The target is a DUF2513 domain-containing protein from Pseudomonadaceae, and the sequence used here may be a single domain of it. Its binding site is made largely of loops, with parts of helices and a short stretch of strand, and it mixes aromatic and other nonpolar side chains with charges of both signs. The binder is a helical minibinder of 94 residues.

Target sequence: MSETNIDQFNEVTGEVFAHLYENFPIPVLLRPAMFGIMEHFEGEYDSWNGVTTGATPISKDEVIFGHTVQWLIDSGYLTSGKLPDGYRPEVRTFFDRSRLTAKGLEVLNAVPENLTQRDPIGQRLAQATKSGGKEILRSITTEALALGVQIAARTAGFPS

Starting binder: GKFKTKEEVRELLRELVEGPDDDEEQKKRLKELLIYMDEEDLKEFVRMLEEKDDEYSDFLIELLFKYAGRQQDYYPDLFREVERRYFERIRRRQ

Structure prediction before any mutation:
Amino acid sequence: MSETNIDQFNEVTGEVFAHLYENFPIPVLLRPAMFGIMEHFEGEYDSWNGVTTGATPISKDEVIFGHTVQWLIDSGYLTSGKLPDGYRPEVRTFFDRSRLTAKGLEVLNAVPENLTQRDPIGQRLAQATKSGGKEILRSITTEALALGVQIAARTAGFPS
Amino acid sequence: GKFKTKEEVRELLRELVEGPDDDEEQKKRLKELLIYMDEEDLKEFVRMLEEKDDEYSDFLIELLFKYAGRQQDYYPDLFREVERRYFERIRRRQ
């Protein structure tokens, strides 16, 4: 079966969460190549001819990576440094100084009520990235994001 | 693991500065490490090379400029300052 956008989103999210969890509280870089996604080359500007040469097109995989990380920032799971002044790429794909927020850490430190599962979600994601089990990685990611929704509802003032 | 931690990157940088004996191996190692290097890793790498201050360290600084295209876009002030110091150092050795 071809991977869907949501499958790719869940895979990228799980790998990003695992990486940030393993390094927390140290801010780290997120870029496509770290996760096995080929990066485009923006080309070299030729000021004499007013053209850029040698550029390669951005792939769908890289586009999804960039939008996935940005969505995680917008949704309150992590923060990243700002782009340099004047640098405005069509899709941001380089996220330095990335680190989990309090919400992100709370989600990834959660331990399920299931007595046979003792590891925090973040540790389970880290194990899954090492084993190469994409279906397991996607499943744990979905569990993490569902918990994030519950946490957001409590913070918004719903009864505890 | 699949991903290099900050600690792993720093150890591999130390090993690279100490010098493998093969130019193609050196290029390969630097290209692989650059994927994981943020601004603080770059500063530390440059610090180690400037402290060592030999022809091999000059070679590694040159490779850094050749292979760090994305980082130059994101850390332009760092690369400008490193380039300035590199050319001053090369001139003094001439």

All structures and binding outcomes described here are predicted by computation rather than measured.

In the starting complex, binder Lys2 forms a salt bridge with target Glu15, while binder Phe3, Ile35 and Tyr36 gather around target Met34. Further along the binder, Arg70, Tyr74 and Tyr75, in and just after helix 5, lie against target Phe94. Each variant makes one substitution in the best design so far, and only an improvement is carried forward.

## Variant 1: position 35

The binder with isoleucine 35 changed to tyrosine, in helix 2, is predicted to underperform the starting design. Isoleucine rests against target Ala33 and Met34, whereas tyrosine keeps Ala33 but trades Met34 for Arg31. A compact aliphatic side chain probably suits this small nonpolar patch better than a large ring with a polar tip. Isoleucine stays.

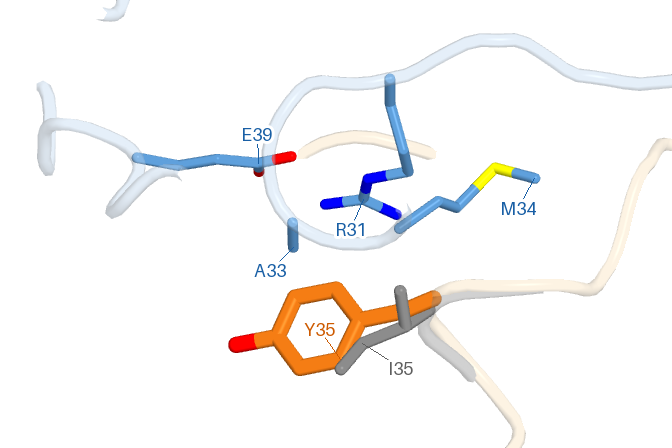
Binder isoleucine 35 (gray) to tyrosine (orange), with target Arg31, Ala33, Met34 and Glu39 in blue. These views use one predicted model apiece and draw its polar contacts as dashes; only those that persist from model to model count as bonds in the text.

## Variant 2: position 73

Aspartate 73 to lysine, in helix 5, is a predicted gain for binding. The aspartate holds a negative charge close to target Glu42. Lysine forms a salt bridge with that glutamate and lies against target Tyr87, while binder Arg70 gains hydrogen bonds to target His40. Turning repulsion into attraction is a likely source of the gain, and Lys73 is carried forward.

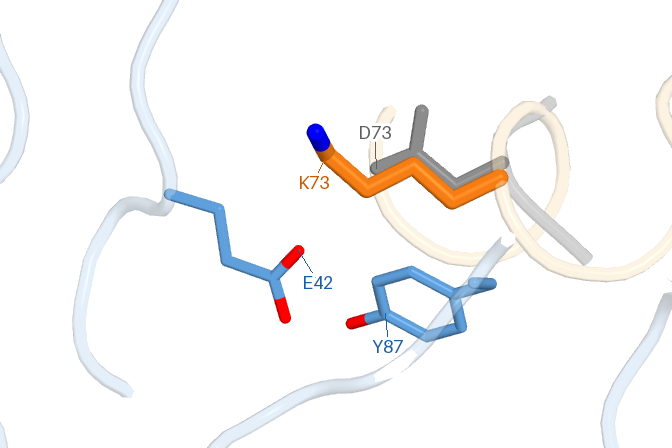
Binder aspartate 73 to lysine, with target Glu42 and Tyr87.

## Variant 3: position 6

Following the substitution of lysine 6 to arginine, in helix 1, modelled binding is enhanced. The lysine only grazes target Ile26 and Pro27, and the arginine has no consistent partner on the target. Elsewhere, binder Pro76 replaces Tyr74 against target Pro84, and binder Lys73 loses its salt bridge. These contacts do not explain the improvement, but Arg6 joins the best design so far.

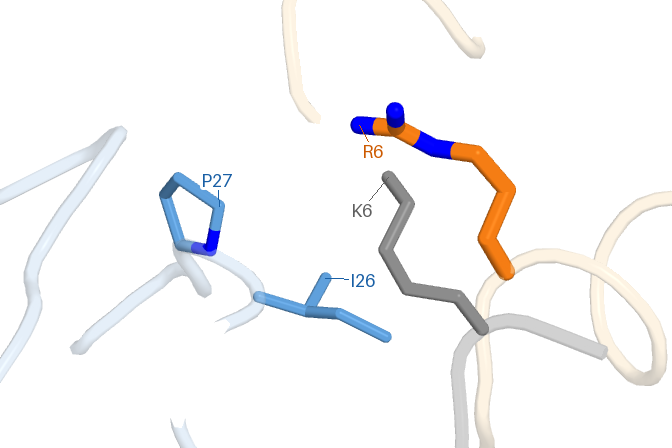
Binder lysine 6 to arginine, with target Ile26 and Pro27.

## Variant 4: position 71

In the glutamine 71 to arginine variant, predicted recognition of the target is much poorer. Both side chains reach from helix 5 to target Phe94, but arginine also brings a positive charge near target Arg31. Binder Arg70 loses its hydrogen bonds to target His40, although binder Lys73 regains its salt bridge. With Arg70 already close to the target's arginine, further positive charge is plausibly too much for this spot. Glutamine stays.

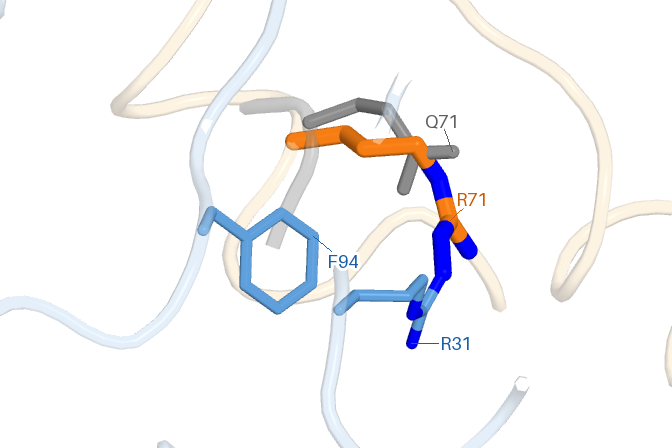
Binder glutamine 71 to arginine, with target Arg31 and Phe94.

## Variant 5: position 36

Given tyrosine 36 to arginine, in helix 2, the variant is expected to fall far short of the best design so far. Tyrosine sits against target Met34, which arginine scarcely reaches, and binder Gln71 also loses contact with target Phe94. Aromatic rings pair well with methionine, and a flexible, charged side chain is probably a poor replacement. Tyrosine is retained.

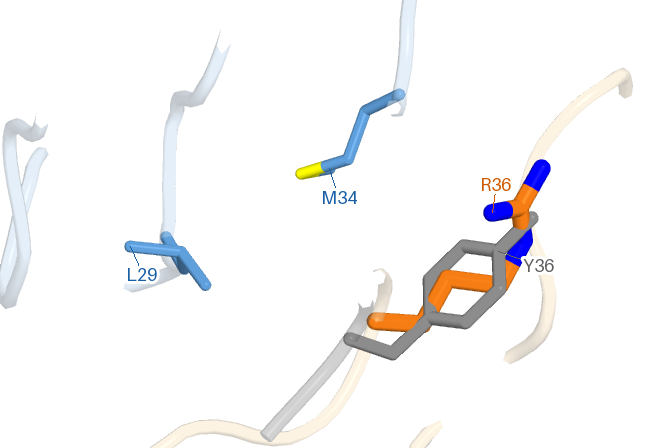
Binder tyrosine 36 to arginine, with target Leu29 and Met34.

## Variant 6: position 30

In a word, the prediction for leucine 30 to valine is worse. Neither residue at this helix 2 position makes lasting contact with the target. At a distance, binder Lys73 gains a hydrogen bond to the backbone of target Gly43, and binder Tyr74 replaces Pro76 against target Pro84. The cost may arise within the binder, since valine is smaller than leucine and less suited to a helix. Leucine stays.

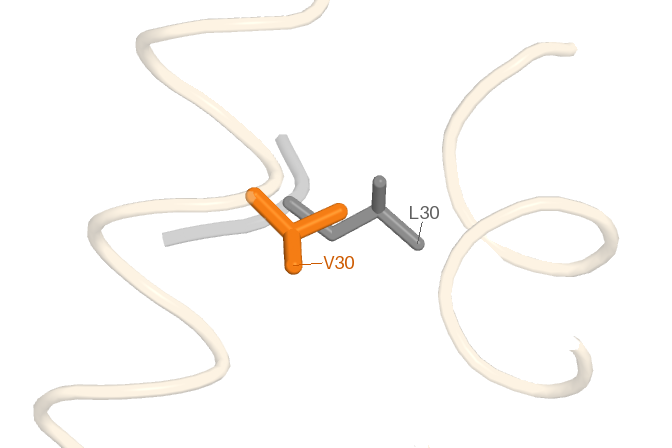
Binder leucine 30 to valine, with no target residue near enough to be drawn.

## Variant 7: position 72

The binder with glutamine 72 changed to arginine, in helix 5, is predicted to outbind the best design so far. Glutamine has no regular partner on the target, while arginine lies against Tyr45 in the target's strand. Helix 4 engages too: binder Phe65 meets target Ser47, and binder Lys66 touches target Glu44 and forms a backbone-to-backbone hydrogen bond with Tyr45.

Arginine's long chain and flat, charged tip suit an aromatic partner, and the broader interface seems to outweigh a lost contact between binder Ile35 and target Met34. Arg72 is carried forward with Lys73 and Arg6.

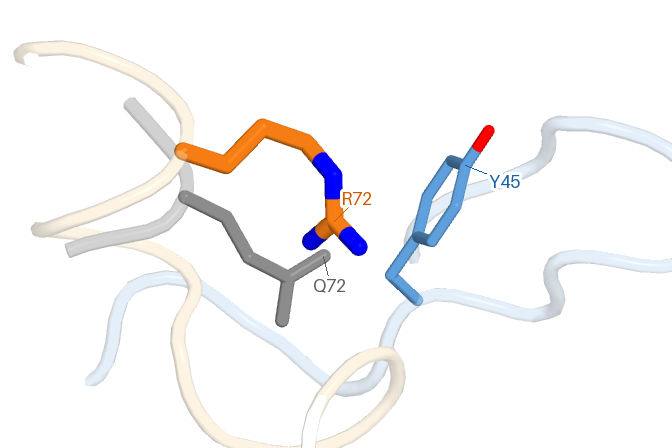
Binder glutamine 72 to arginine, with target Tyr45.

## Variant 8: position 35

Isoleucine 35 to leucine is computed to be binding-neutral. Either side chain contacts target Ala33, although neighbouring binder Tyr36 loses its contact with target Met34 in the variant. Together with the earlier tyrosine result, this suggests that aliphatic character and moderate size matter more here than exact branching. Isoleucine remains.

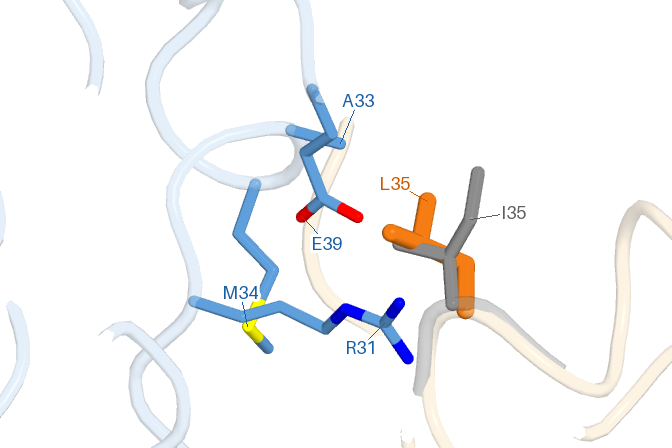
Binder isoleucine 35 to leucine, with target Arg31, Ala33, Met34 and Glu39.

## Variant 9: position 69

Following glycine 69 to valine, in helix 5, predicted binding is sharply reduced. Glycine merely brushes target Glu42. Valine reaches target Tyr45, but binder Phe65 parts from target Ser47, and binder Tyr67 from target Phe41 and Glu44. The branched side chain probably takes up room that helix 4 needs to settle against the target, so glycine is kept.

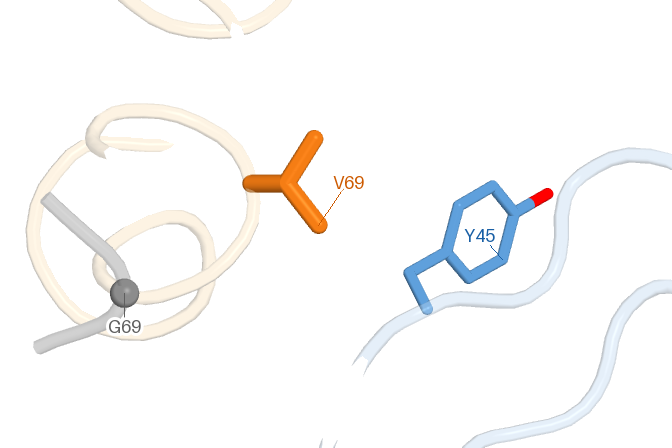
Binder glycine 69 to valine, with target Tyr45 and the old binder laid onto the new pose.

## Variant 10: position 73

In the lysine 73 to tyrosine variant, modelled recognition is far poorer. In the best design so far, lysine touches target Tyr87 and again has its salt bridge to target Glu42. Tyrosine keeps only Tyr87, and the hydrogen bonds from binder Lys66 and Tyr74 to the target backbone disappear. A neutral ring apparently cannot stand in for a flexible, positive side chain beside the glutamate. Lysine stays.

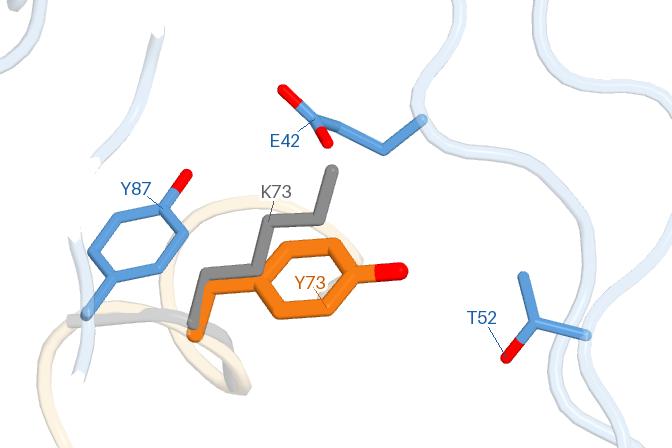
Binder lysine 73 to tyrosine, with target Glu42, Thr52 and Tyr87.

## Variant 11: position 70

Given arginine 70 to valine, in helix 5, the variant is expected to bind about as well as the best design so far. Arginine forms salt bridges with target Glu39, Glu42 and Glu62, and hydrogen bonds with target His40 and Thr93. Valine keeps only the packing against target Glu42 and Phe94, but it also removes a positive charge from beside target Arg31.

The polar network may bring little net benefit once that repulsion and the cost of stripping water from charged groups are paid. With no gain from valine, arginine remains.

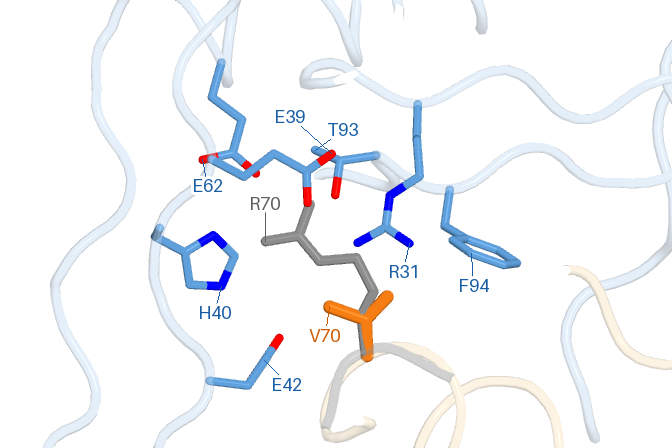
Binder arginine 70 to valine, with target Arg31, Glu39, His40, Glu42, Glu62, Thr93 and Phe94.

## Variant 12: position 65

The predicted effect of phenylalanine 65 to valine, in helix 4, is in a word neutral. Phenylalanine lies against target Ser47, and valine against target Tyr45 instead. One modest contact seems to replace another, which suggests that the ring is dispensable. The substitution is not carried forward.

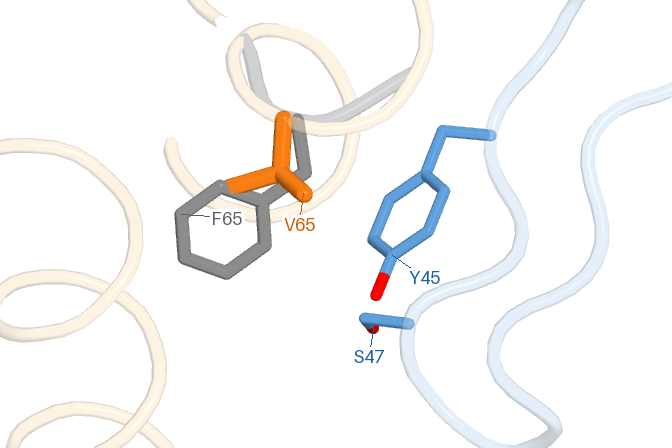
Binder phenylalanine 65 to valine, with target Tyr45 and Ser47.

## Variant 13: position 36

The binder with tyrosine 36 changed to phenylalanine roughly matches the best design so far in predicted binding. Both rings rest on target Met34. Set beside the large loss with arginine, this points to the aromatic ring as the useful part and the hydroxyl as optional. Tyrosine stays.

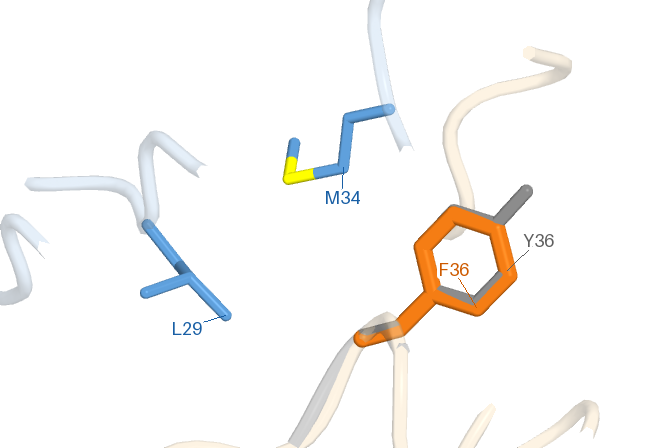
Binder tyrosine 36 to phenylalanine, with target Leu29 and Met34.

## Variant 14: position 62

Glutamate 62 to alanine, in the binder's helix 4, is predicted to be binding-neutral. Glutamate accepts a hydrogen bond from target Trp48, whereas alanine has no persistent contact. Binder Lys66 also lets go of target Glu44 and Tyr45, while binder Ile35 regains target Met34. The hydrogen bond to Trp48 may be worth little, or the changes may offset one another. Glutamate is retained.

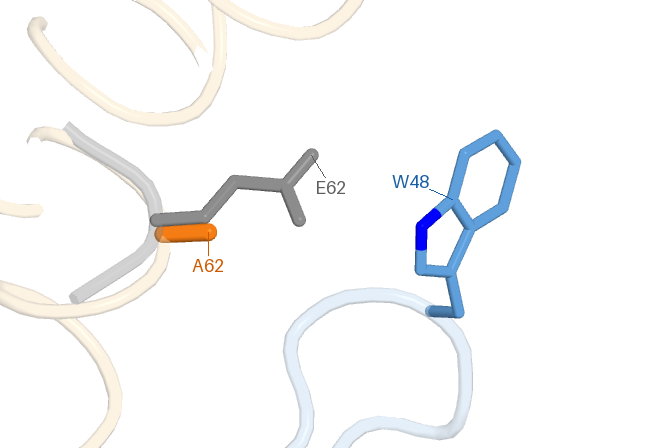
Binder glutamate 62 to alanine, with target Trp48.

## Variant 15: position 76

Following proline 76 to isoleucine, in helix 6, computed binding is greatly reduced. Proline sits against target Pro84. The variant cannot be placed reliably on the target, so its contacts are unknown. Proline's rigid ring may help shape the turn that presents binder Tyr74 and Tyr75, though this is conjecture. Proline stays.

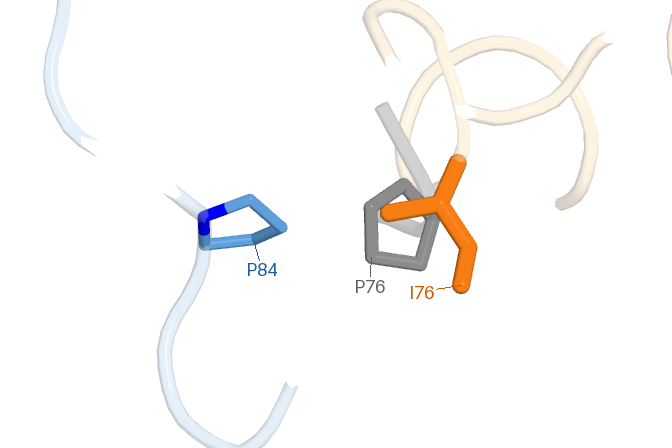
Binder proline 76 to isoleucine, with target Pro84 and the variant laid onto the earlier design's pose.

## Variant 16: position 62

In the variant with binder glutamate 62 changed to tyrosine, predicted recognition is intact but no better. Ring packing against target Trp48 replaces the hydrogen bond, and binder Arg72 gains a hydrogen bond to target Tyr45. Since acidic, small and aromatic residues fare alike, this position appears permissive. Glutamate again remains.

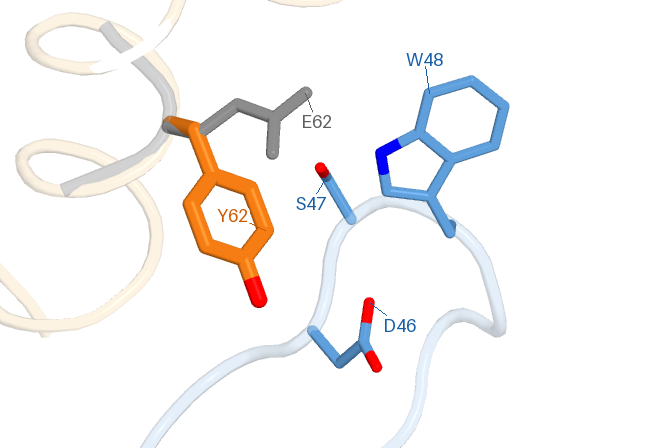
Binder glutamate 62 to tyrosine, with target Asp46, Ser47 and Trp48.

## Variant 17: position 83

Given glutamate 83 to glutamine, in helix 6, the variant is expected to fall short of the best design so far in binding. Glutamate only skims target Tyr45, and glutamine is similarly marginal against target Tyr45 and Ser47. Such faint contacts do not account for the loss. The negative charge may help balance the binder's own positive residues, and glutamate is kept.

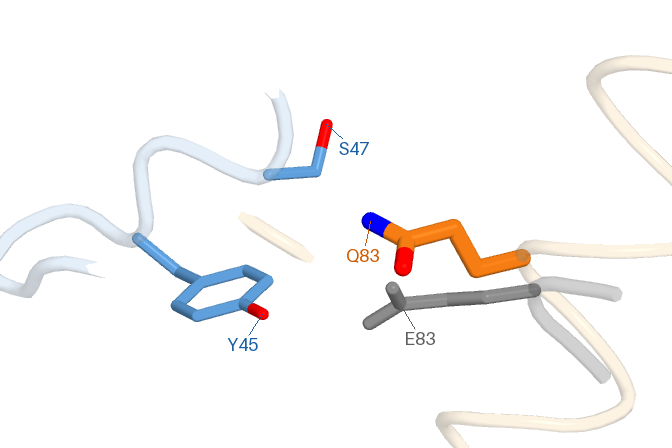
Binder glutamate 83 to glutamine, with target Tyr45 and Ser47.

## Variant 18: position 73

Put briefly, the prediction for lysine 73 to tryptophan is much worse. Tryptophan gives up target Glu42 and Tyr87 for target Pro84 and Phe94, and the binder shifts on the target. Even binder Phe3 moves, leaving target His19, Met34 and Phe35 for Ala33, Gly36 and Ile37. As with tyrosine here, lost charge and added bulk are the likely causes. Lysine stays.

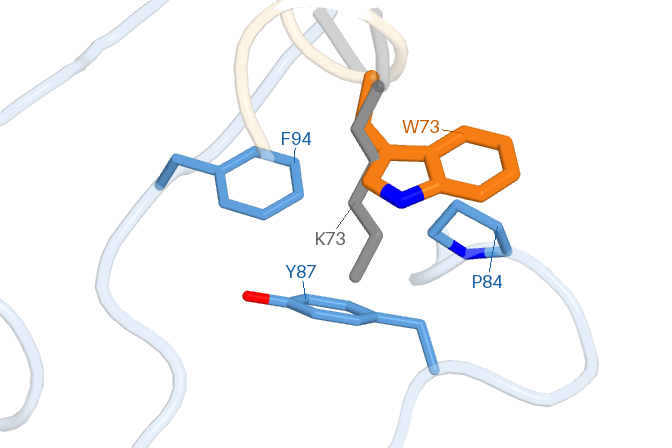
Binder lysine 73 to tryptophan, with target Pro84, Tyr87 and Phe94 and the old binder laid onto the new pose.

## What the predictions favor

The best design overall is variant 7, which combines aspartate 73 to lysine, lysine 6 to arginine and glutamine 72 to arginine. It is predicted to bind far better than the starting design, and its interface is modelled with confidence.

Final binder: GKFKTREEVRELLRELVEGPDDDEEQKKRLKELLIYMDEEDLKEFVRMLEEKDDEYSDFLIELLFKYAGRQRKYYPDLFREVERRYFERIRRRQ

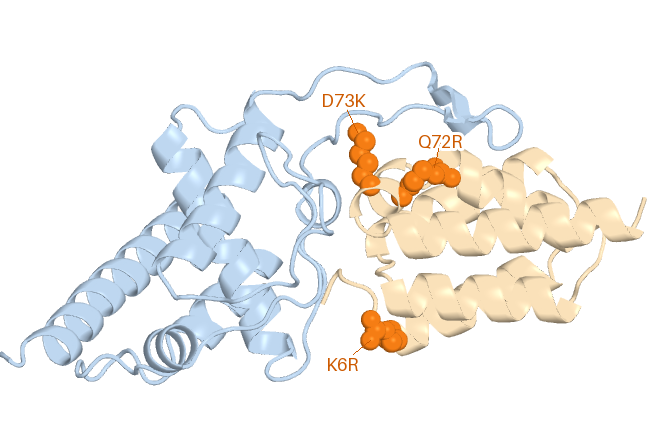
The whole final complex, with the target in pale blue, the binder in pale orange and the side chains that differ from the start as orange spheres.

The predictions favor an interface centred on the binder's helix 5. Position 73 does best with a flexible, positive lysine beside target Glu42, and position 72 with an arginine that reaches target Tyr45. Binder Gly69 appears to leave room for helix 4 to meet the target's strand, neutral Gln71 suits target Phe94, and Pro76 is worth preserving against target Pro84. In helix 2, the predictions favor a medium-sized aliphatic residue at position 35 and an aromatic ring at 36, facing target Ala33 and Met34. Binder Lys2, Phe3, Leu34, Lys66, Tyr67, Tyr74, Tyr75 and Phe87 also line the modelled interface, but no substitution tests them.

Binder positions 62, 65 and 70 tolerate the replacements tried, even where an elaborate polar network is lost. Conversely, Arg6, Leu30 and Glu83 are preferred to their tested alternatives despite little or no target contact, so contacts alone are an incomplete guide. The predictions argue against an acidic or bulky aromatic residue at 73, added positive charge at 71 near target Arg31, arginine at 36, tyrosine at 35, and branched side chains in place of Gly69 or Pro76.